Scientist: How does a small protein grip a mostly helical surface where greasy side chains, which favor burial, sit among polar and charged ones, which need water or a partner? That is the problem at this site on a sulfate transporter from Actinotalea.

The target sequence, possibly a single domain, is: MELQPATGVDPPAVDLDPTPGGAAVGPPPLPPAQPVPVESVPSVDEFAGSVTVTRQDDHVVVLLVGEIDVEMKDELFDALQEAARHGVAVRVDCGAVTFIDSTGISGLAWLANLAAEVPCLVAVPPVMYELLQLTGMDHVFRFAT

The starting design, a 66-residue minibinder, is: SVEESLERLASIIENAKNYPSPDDFLDAIREEIEKMSEEEAFKVFEEAKKQGLGSVAFFLYAYLLN

Modelled complex:
């Protein structure tokens, strides 16, 4: 049985439209049609999500922003491991999280087993808290507003 | 058995620091869960919740429901 959190469908976002456009007999040479937008490099997605680790005097803050999902797996887990390596209390600021899936929660579970003390989840959005409750993870963390 | 499966999952989680990478840890969890039938996995999930082993319950939930 393969429980794959595969994102399900990968909408084939793209239409290349390389078509034809080729060899028109053009009056004036047009400036190159805008190549597909500047973001022909796939957007690195400034809205996908971010994680930041900041050491304070006696604790570390892990700030989560945006969508915390499989796209962020490596960045998320690396940051959480870094936070735990400080060996002090860890607070995870969840107030700017707009979406979190099983990858994100897996990272928090990973943190709970690495950290020196029970981590504190700060400002957890209601939908995120409901997911934690569903699985009993609400007993794994402390919570603050 | 349910108890043995629970103990193995809990052990992987307790030794999370010993995995070379998060992917190795997650793979170990996945491999252990994949050995269970769906019925056994559900029983282990319920027992983990009963014992307060939230991390074990979470990983089972994530793999059973996704």
């Amino acid at each position: 049985m393969e429980l794959q959190p595969a994102t399900g469908v990968d909408p084939p976002a793209v239409d290349l439209d390389p078509t034809p456009g080729g060899a028109a007999v053009g009056p004036p040479p047009l400036p190159p049609a805008q190549p597909v937008p500047v973001e022909s490099v796939p957007s690195v997605d400034e809205f996908a999500g971010s994680v930041t680790v900041t050491r304070q005097d006696d604790h570390v803050v892990v700030l989560l922003v945006g969508e915390i999902d499989v796209e962020m797996k490596d960045e998320l887990f690396d940051a959480l491991q870094e936070a735990a390596r400080h060996g002090v209390a860890v607070r995870v600021d969840c107030g700017a999280v707009t979406f979190i899936d099983s990858t994100g929660i897996s990272g928090l579970a990973w943190l709970a087993n690495l950290a020196a003390e029970v981590p504190c989840l700060v400002a957890v959005p209601p939908v995120m808290y409901e997911l934690l409750q569903l699985t009993g993870m609400d007993h794994v963390f402390r919570f603050a507003t | 058995s349910v108890e043995e499966s629970l103990e193995r999952l809990a052990s992987i989680i307790e030794n999370a620091k010993n995995y070379p990478s998060p992917d190795d840890f997650l793979d170990a969890i996945r491999e252990e869960i994949e050995k269970m039938s769906e019925e056994e996995a559900f029983k282990v999930f319920e027992e983990a919740k009963k014992q307060g082993l939230g991390s074990v319950a979470f990983f089972l939930y994530a793999y059973l429901l996704n």

Colleague: All structures and binding outcomes here are computed, not measured. At the start, Pro22, Phe25 and Leu26 in the binder's second helix cover target Phe77 and Trp110. In its fourth helix, Phe58, Phe59 and Tyr61 meet a surface that includes target Ser106, Ala109, Leu134 and Thr135.

Scientist: What does Ala57Tyr do to complex formation?

Colleague: Complex formation is predicted to be disfavored. Binder Ala57, in the fourth helix, only grazes target Thr135. The mutant cannot be placed reliably, so its contacts are unknown, but there may be too little room for a ring.

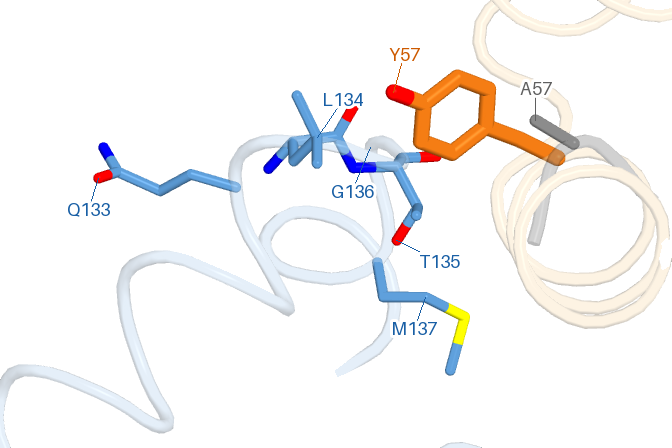
Ala57Tyr, laid onto the earlier pose near target Leu134, Thr135 and Gly136, with the old side chain gray, the new one orange and target residues blue. Dashes in these pictures mark polar contacts in a single prediction; only those that persist from model to model count as bonds in the text.

Scientist: What is the expected binding consequence of Ala57Phe?

Colleague: Decline. Again the light touch on target Thr135 gives way to an uncertain pose. Phenylalanine lacks tyrosine's hydroxyl, so their shared bulk is the likelier problem.

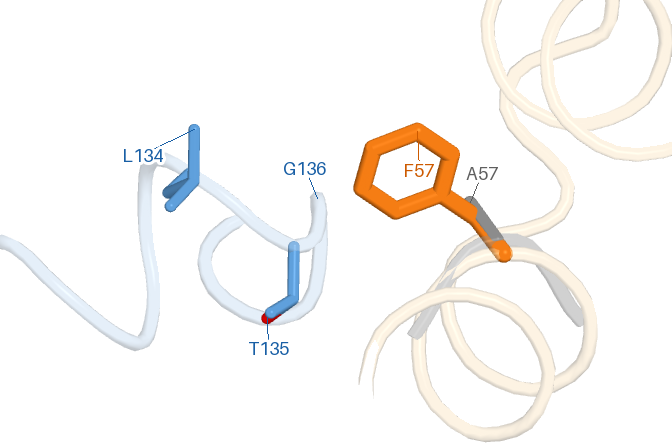
Ala57Phe beside target Leu134, Thr135 and Gly136.

Scientist: Does Ala57Ser make the binder stick better?

Colleague: Yes, predicted binding improves greatly, and this becomes the best design so far. Binder Ser57 hydrogen-bonds to the backbone of target Thr135. Binder Lys49 also gains a hydrogen bond to the backbone of target Leu134, while binder Lys17 leaves target Leu114. Serine seems small enough to fit where the rings do not, while offering the backbone a polar partner.

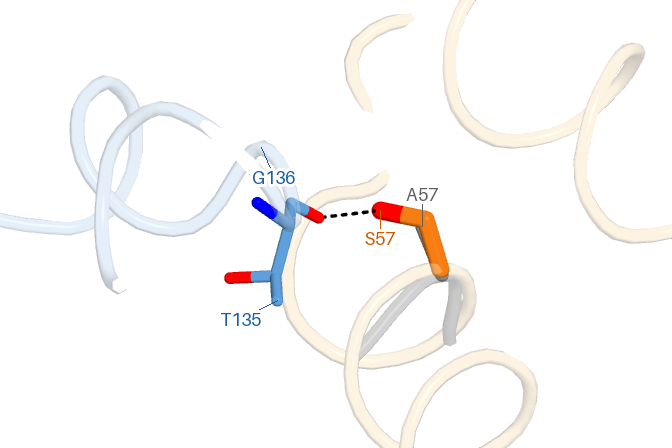
Ala57Ser beside target Thr135 and Gly136.

Scientist: With Ser57 carried forward, how does Leu26Glu affect complex formation?

Colleague: It is predicted to be strongly disfavored. Binder Leu26 rests against target Phe77, whereas glutamate forms a salt bridge with target Lys73. Binder Asp23 also no longer sits near the like charge of target Asp74. Both changes sound helpful, but apparently neither repays the lost hydrophobic packing.

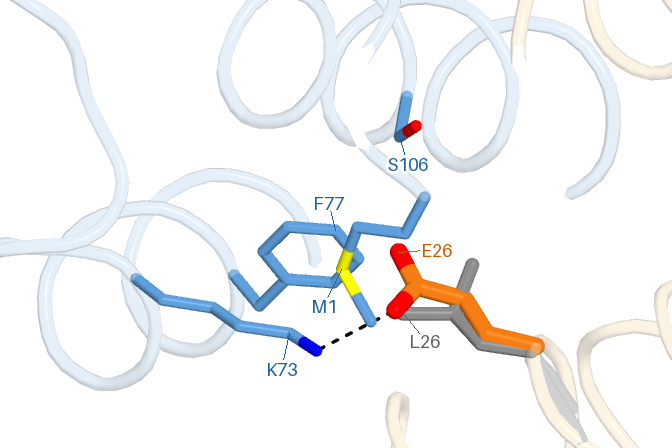
Leu26Glu near target Lys73, Phe77 and Ser106, with the old binder laid onto the new pose.

Scientist: Give me a verdict on the predicted effect of Ala62Tyr on binding.

Colleague: Decline. Binder Ala62, in the fourth helix, just brushes target Ser102, and tyrosine packs against it. The close approach of binder Asp23 to target Asp74 also disappears. These contacts do not explain the decline.

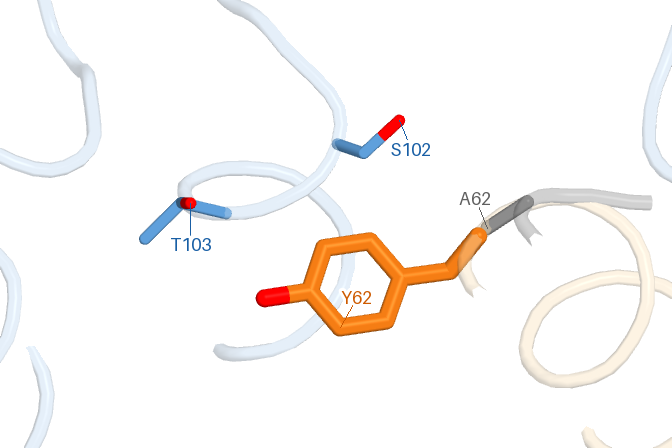
Ala62Tyr beside target Ser102 and Thr103.

Scientist: Does Leu26Gln give a tighter hold on the target?

Colleague: No, modelled binding is much worse. Leucine's contact with target Phe77 gives way to no dependable pose. Since neutral glutamine fares badly too, glutamate's charge is probably not the whole problem: this position seems to need a nonpolar partner for the target's ring.

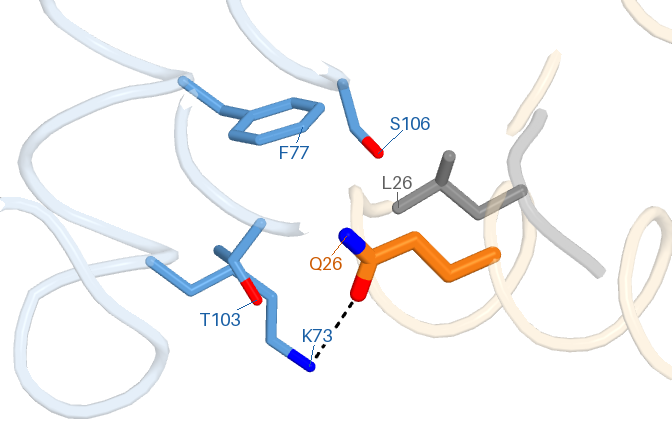
Leu26Gln among target Lys73, Phe77, Thr103 and Ser106.

Scientist: What is the outcome of Leu65Asn for complex formation?

Colleague: Complex formation is predicted to be favored, so Asn65 joins Ser57 in the best design so far. Neither leucine nor asparagine at this fourth-helix position keeps a steady contact with the target, so the contacts leave the gain unexplained.

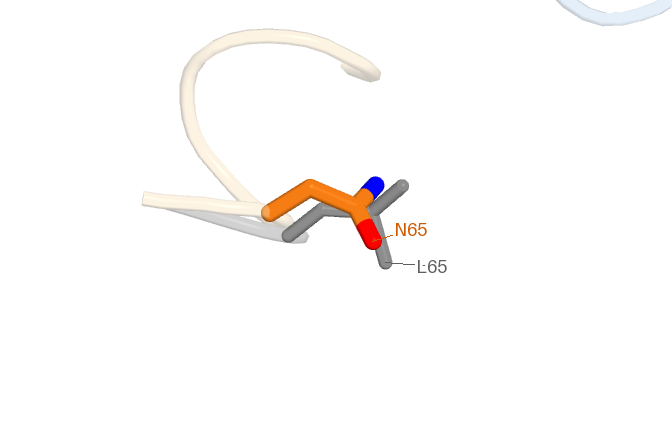
Leu65Asn, with no target residue close enough to be drawn.

Scientist: On that background, what verdict describes the expected effect of Leu26Glu on binding?

Colleague: Decline, and a large one. The mutant again trades packing against target Phe77 for a salt bridge to target Lys73, and binder Asp23 again parts from target Asp74. The trade looks just as unhelpful with Asn65 present.

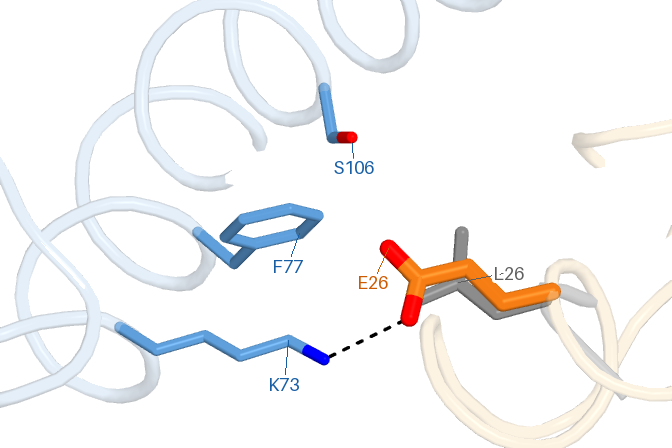
Leu26Glu with target Lys73, Phe77 and Ser106, the old binder superposed on the new pose.

Scientist: Does Pro22Lys help the binder stick?

Colleague: No, it is predicted to bind far worse. Binder Pro22, in the second helix, nestles against both target Phe77 and Trp110, and the lysine mutant has no trustworthy placement. A compact nonpolar ring plausibly suits that aromatic pair better than a long, charged chain.

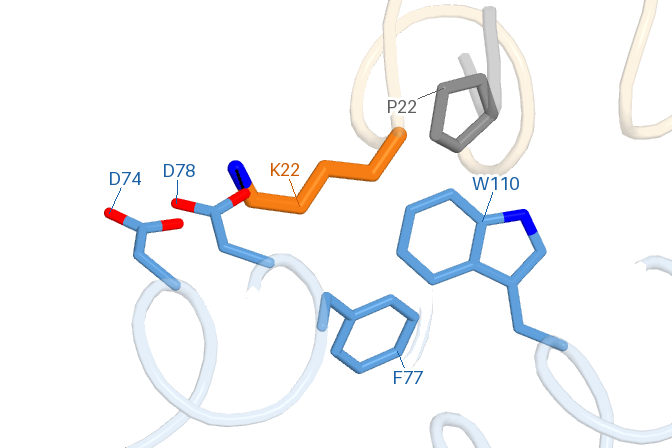
Pro22Lys near target Asp74, Phe77, Asp78 and Trp110.

Scientist: Predict what Tyr61Phe does to complex formation.

Colleague: It is predicted to leave complex formation essentially unaffected, and Tyr61 stays. Either ring lies against target Leu134 and Thr135, which suggests that the hydroxyl contributes little.

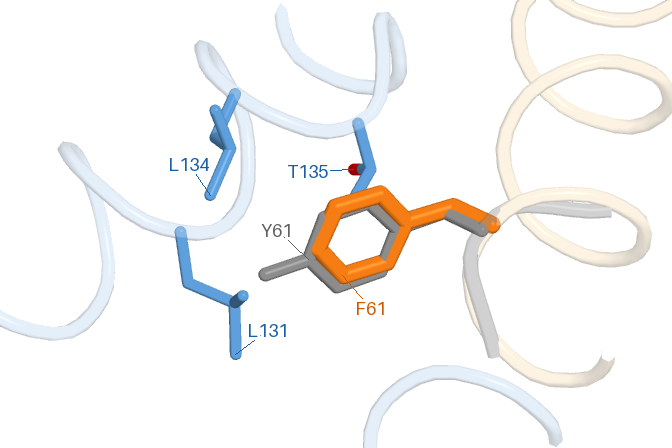
Tyr61Phe beside target Leu131, Leu134 and Thr135.

Scientist: Sum up the computed binding effect of Phe25Asn.

Colleague: Decline, a steep one. Binder Phe25 leans on target Trp110, while the mutant's pose is too uncertain to describe. A small polar amide probably cannot replace the broad nonpolar face that phenylalanine offers the tryptophan.

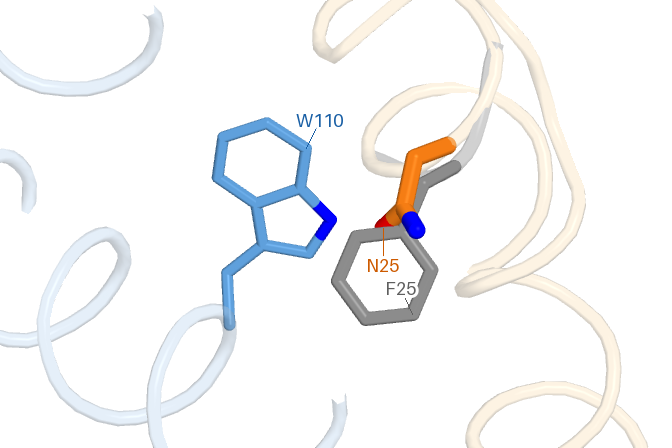
Phe25Asn beside target Trp110, with the mutant laid onto the earlier pose.

Scientist: Does the binder hold on better with Ser55Leu?

Colleague: No, predicted binding is much worse. Binder Ser55, in the fourth helix, hydrogen-bonds to target Asn113. Leucine instead packs against target Ala109, Met137 and Val140, and binder Ala16 gains contact with target Asn113. However, binder Phe58 loses its backbone-to-backbone hydrogen bond with target Thr135, and binder Phe59 comes off target Ser106. The added bulk may unseat the helix, costing more than the new packing returns.

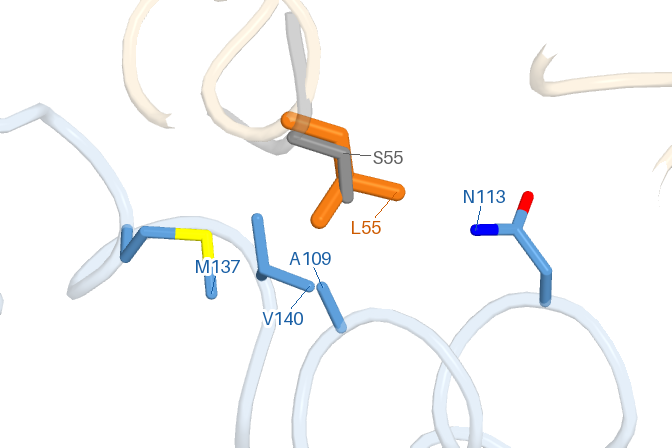
Ser55Leu among target Ala109, Asn113, Met137 and Val140.

Scientist: How does complex formation respond to Phe25Trp?

Colleague: It is predicted to be strongly favored, and Trp25 joins Ser57 and Asn65 in the best design so far. The larger ring keeps the contact with target Trp110 and also reaches target Ala109. Binder Ala16, in a loop, gains packing against target Asn113 and Leu114. Together with the asparagine result, this suggests that the position rewards a broad aromatic surface.

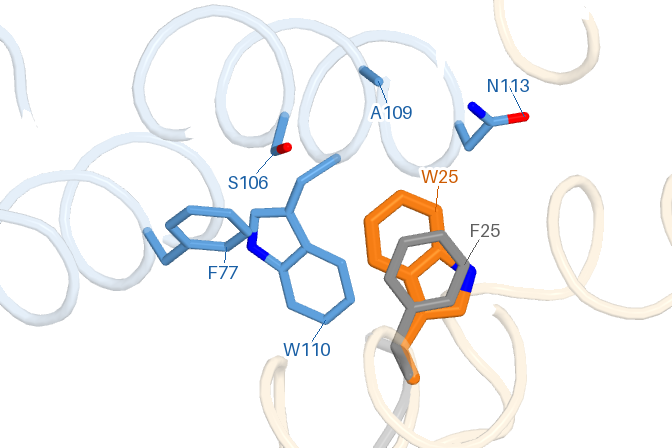
Phe25Trp among target Phe77, Ser106, Ala109, Trp110 and Asn113.

Scientist: With Trp25 in place, what binding change is expected from Tyr61Phe?

Colleague: None, or nearly so. Both side chains still cover target Leu134 and Thr135, so the hydroxyl again looks dispensable. The binder keeps Tyr61.

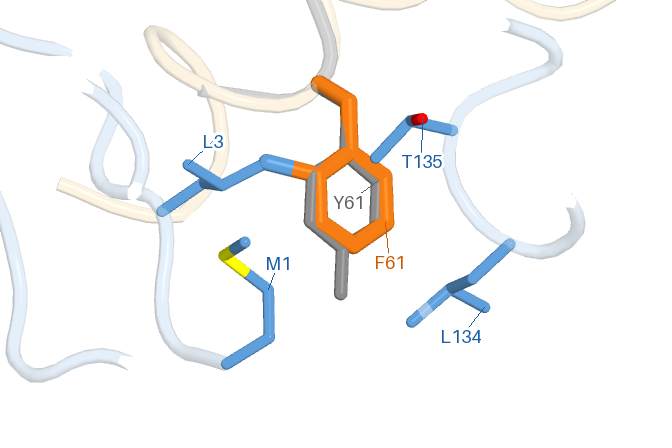
Tyr61Phe near target Leu134 and Thr135, with the old binder laid onto the new pose.

Scientist: Does Tyr61Arg strengthen the binder's grip?

Colleague: No, it is predicted to weaken it. Arginine keeps the packing against target Leu134 but not Thr135, and the backbone hydrogen bond between binder Phe58 and target Thr135 goes too. Since phenylalanine is tolerated, an aromatic ring is probably what steadies this patch.

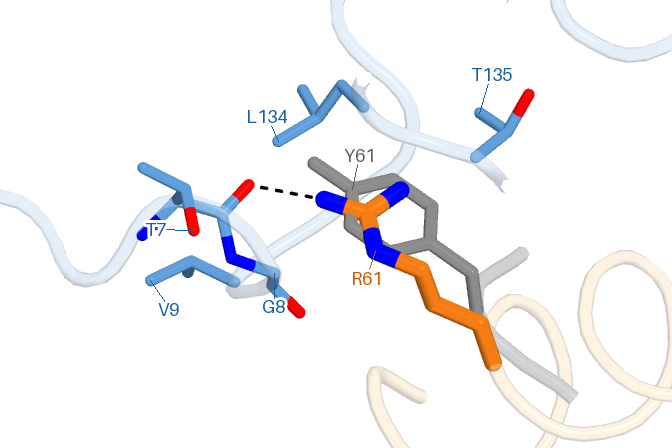
Tyr61Arg near target Thr7, Gly8, Val9, Leu134 and Thr135.

Scientist: What should Asp23Asn do to complex formation?

Colleague: Complex formation is predicted to stay about the same, so Asp23 remains. This second-helix residue forms a salt bridge with target Lys73 but sits near negatively charged target Asp74. Asparagine removes that like-charge pairing and hydrogen-bonds to Lys73 instead. The weaker attraction and the relieved repulsion may roughly cancel.

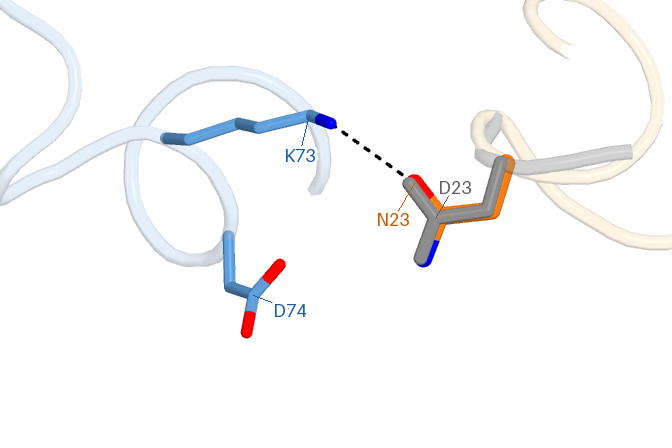
Asp23Asn beside target Lys73 and Asp74.

Scientist: Describe the modelled binding consequence of Phe59Ile.

Colleague: Decline, by a wide margin. Binder Phe59 lies across target Ser106 and Ala109, whereas isoleucine scarcely reaches Ala109. Neighboring binder Phe58 also loses its backbone hydrogen bond to target Thr135. Being hydrophobic appears insufficient here, perhaps because these small target side chains call for a ring's reach.

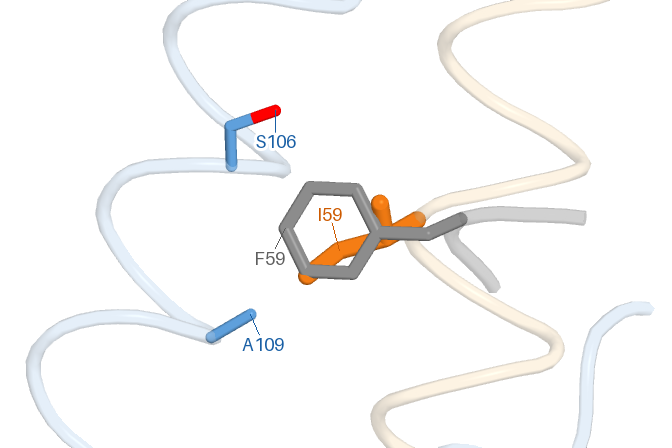
Phe59Ile beside target Ser106 and Ala109.

Scientist: Which design comes out best overall?

Colleague: The one carrying Phe25Trp/Ala57Ser/Leu65Asn. It is predicted to bind far better than the start, and its interface is modelled with confidence.

Its sequence is: SVEESLERLASIIENAKNYPSPDDWLDAIREEIEKMSEEEAFKVFEEAKKQGLGSVSFFLYAYLNN

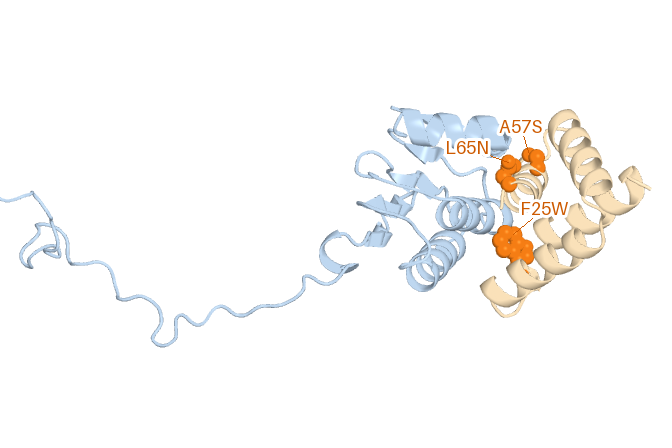
The whole final complex, with the target pale blue, the binder pale orange and the side chains of Phe25Trp/Ala57Ser/Leu65Asn as orange spheres.

Scientist: So what does this target want from a binder?

Colleague: The predictions favor nonpolar cover for target Phe77 and Trp110, supplied by binder Pro22, Leu26 and a large aromatic at 25, where tryptophan does best of those tried. On the fourth helix, they favor phenylalanine at 59 against target Ser106 and Ala109, and tyrosine or phenylalanine at 61 against target Leu134 and Thr135. Binder Phe58 spans target Ser102, Ile105, Ser106, Thr135 and Met137, though no mutant tests it.

They also favor small hydrogen-bonding side chains beside those rings: binder Ser55 for target Asn113, and binder Ser57 for the backbone of target Thr135. Binder position 23 accepts aspartate or asparagine opposite target Lys73, and asparagine is preferred to leucine at 65 for reasons the contacts do not show.

In the binder, the predictions argue against polar or charged replacements at 22, 25 and 26, even for a new salt bridge, and against bulk at 55, 57 and 62, isoleucine at 59 or arginine at 61. Several disfavored mutants lose the backbone hydrogen bond between binder Phe58 and target Thr135, so that bond appears worth preserving.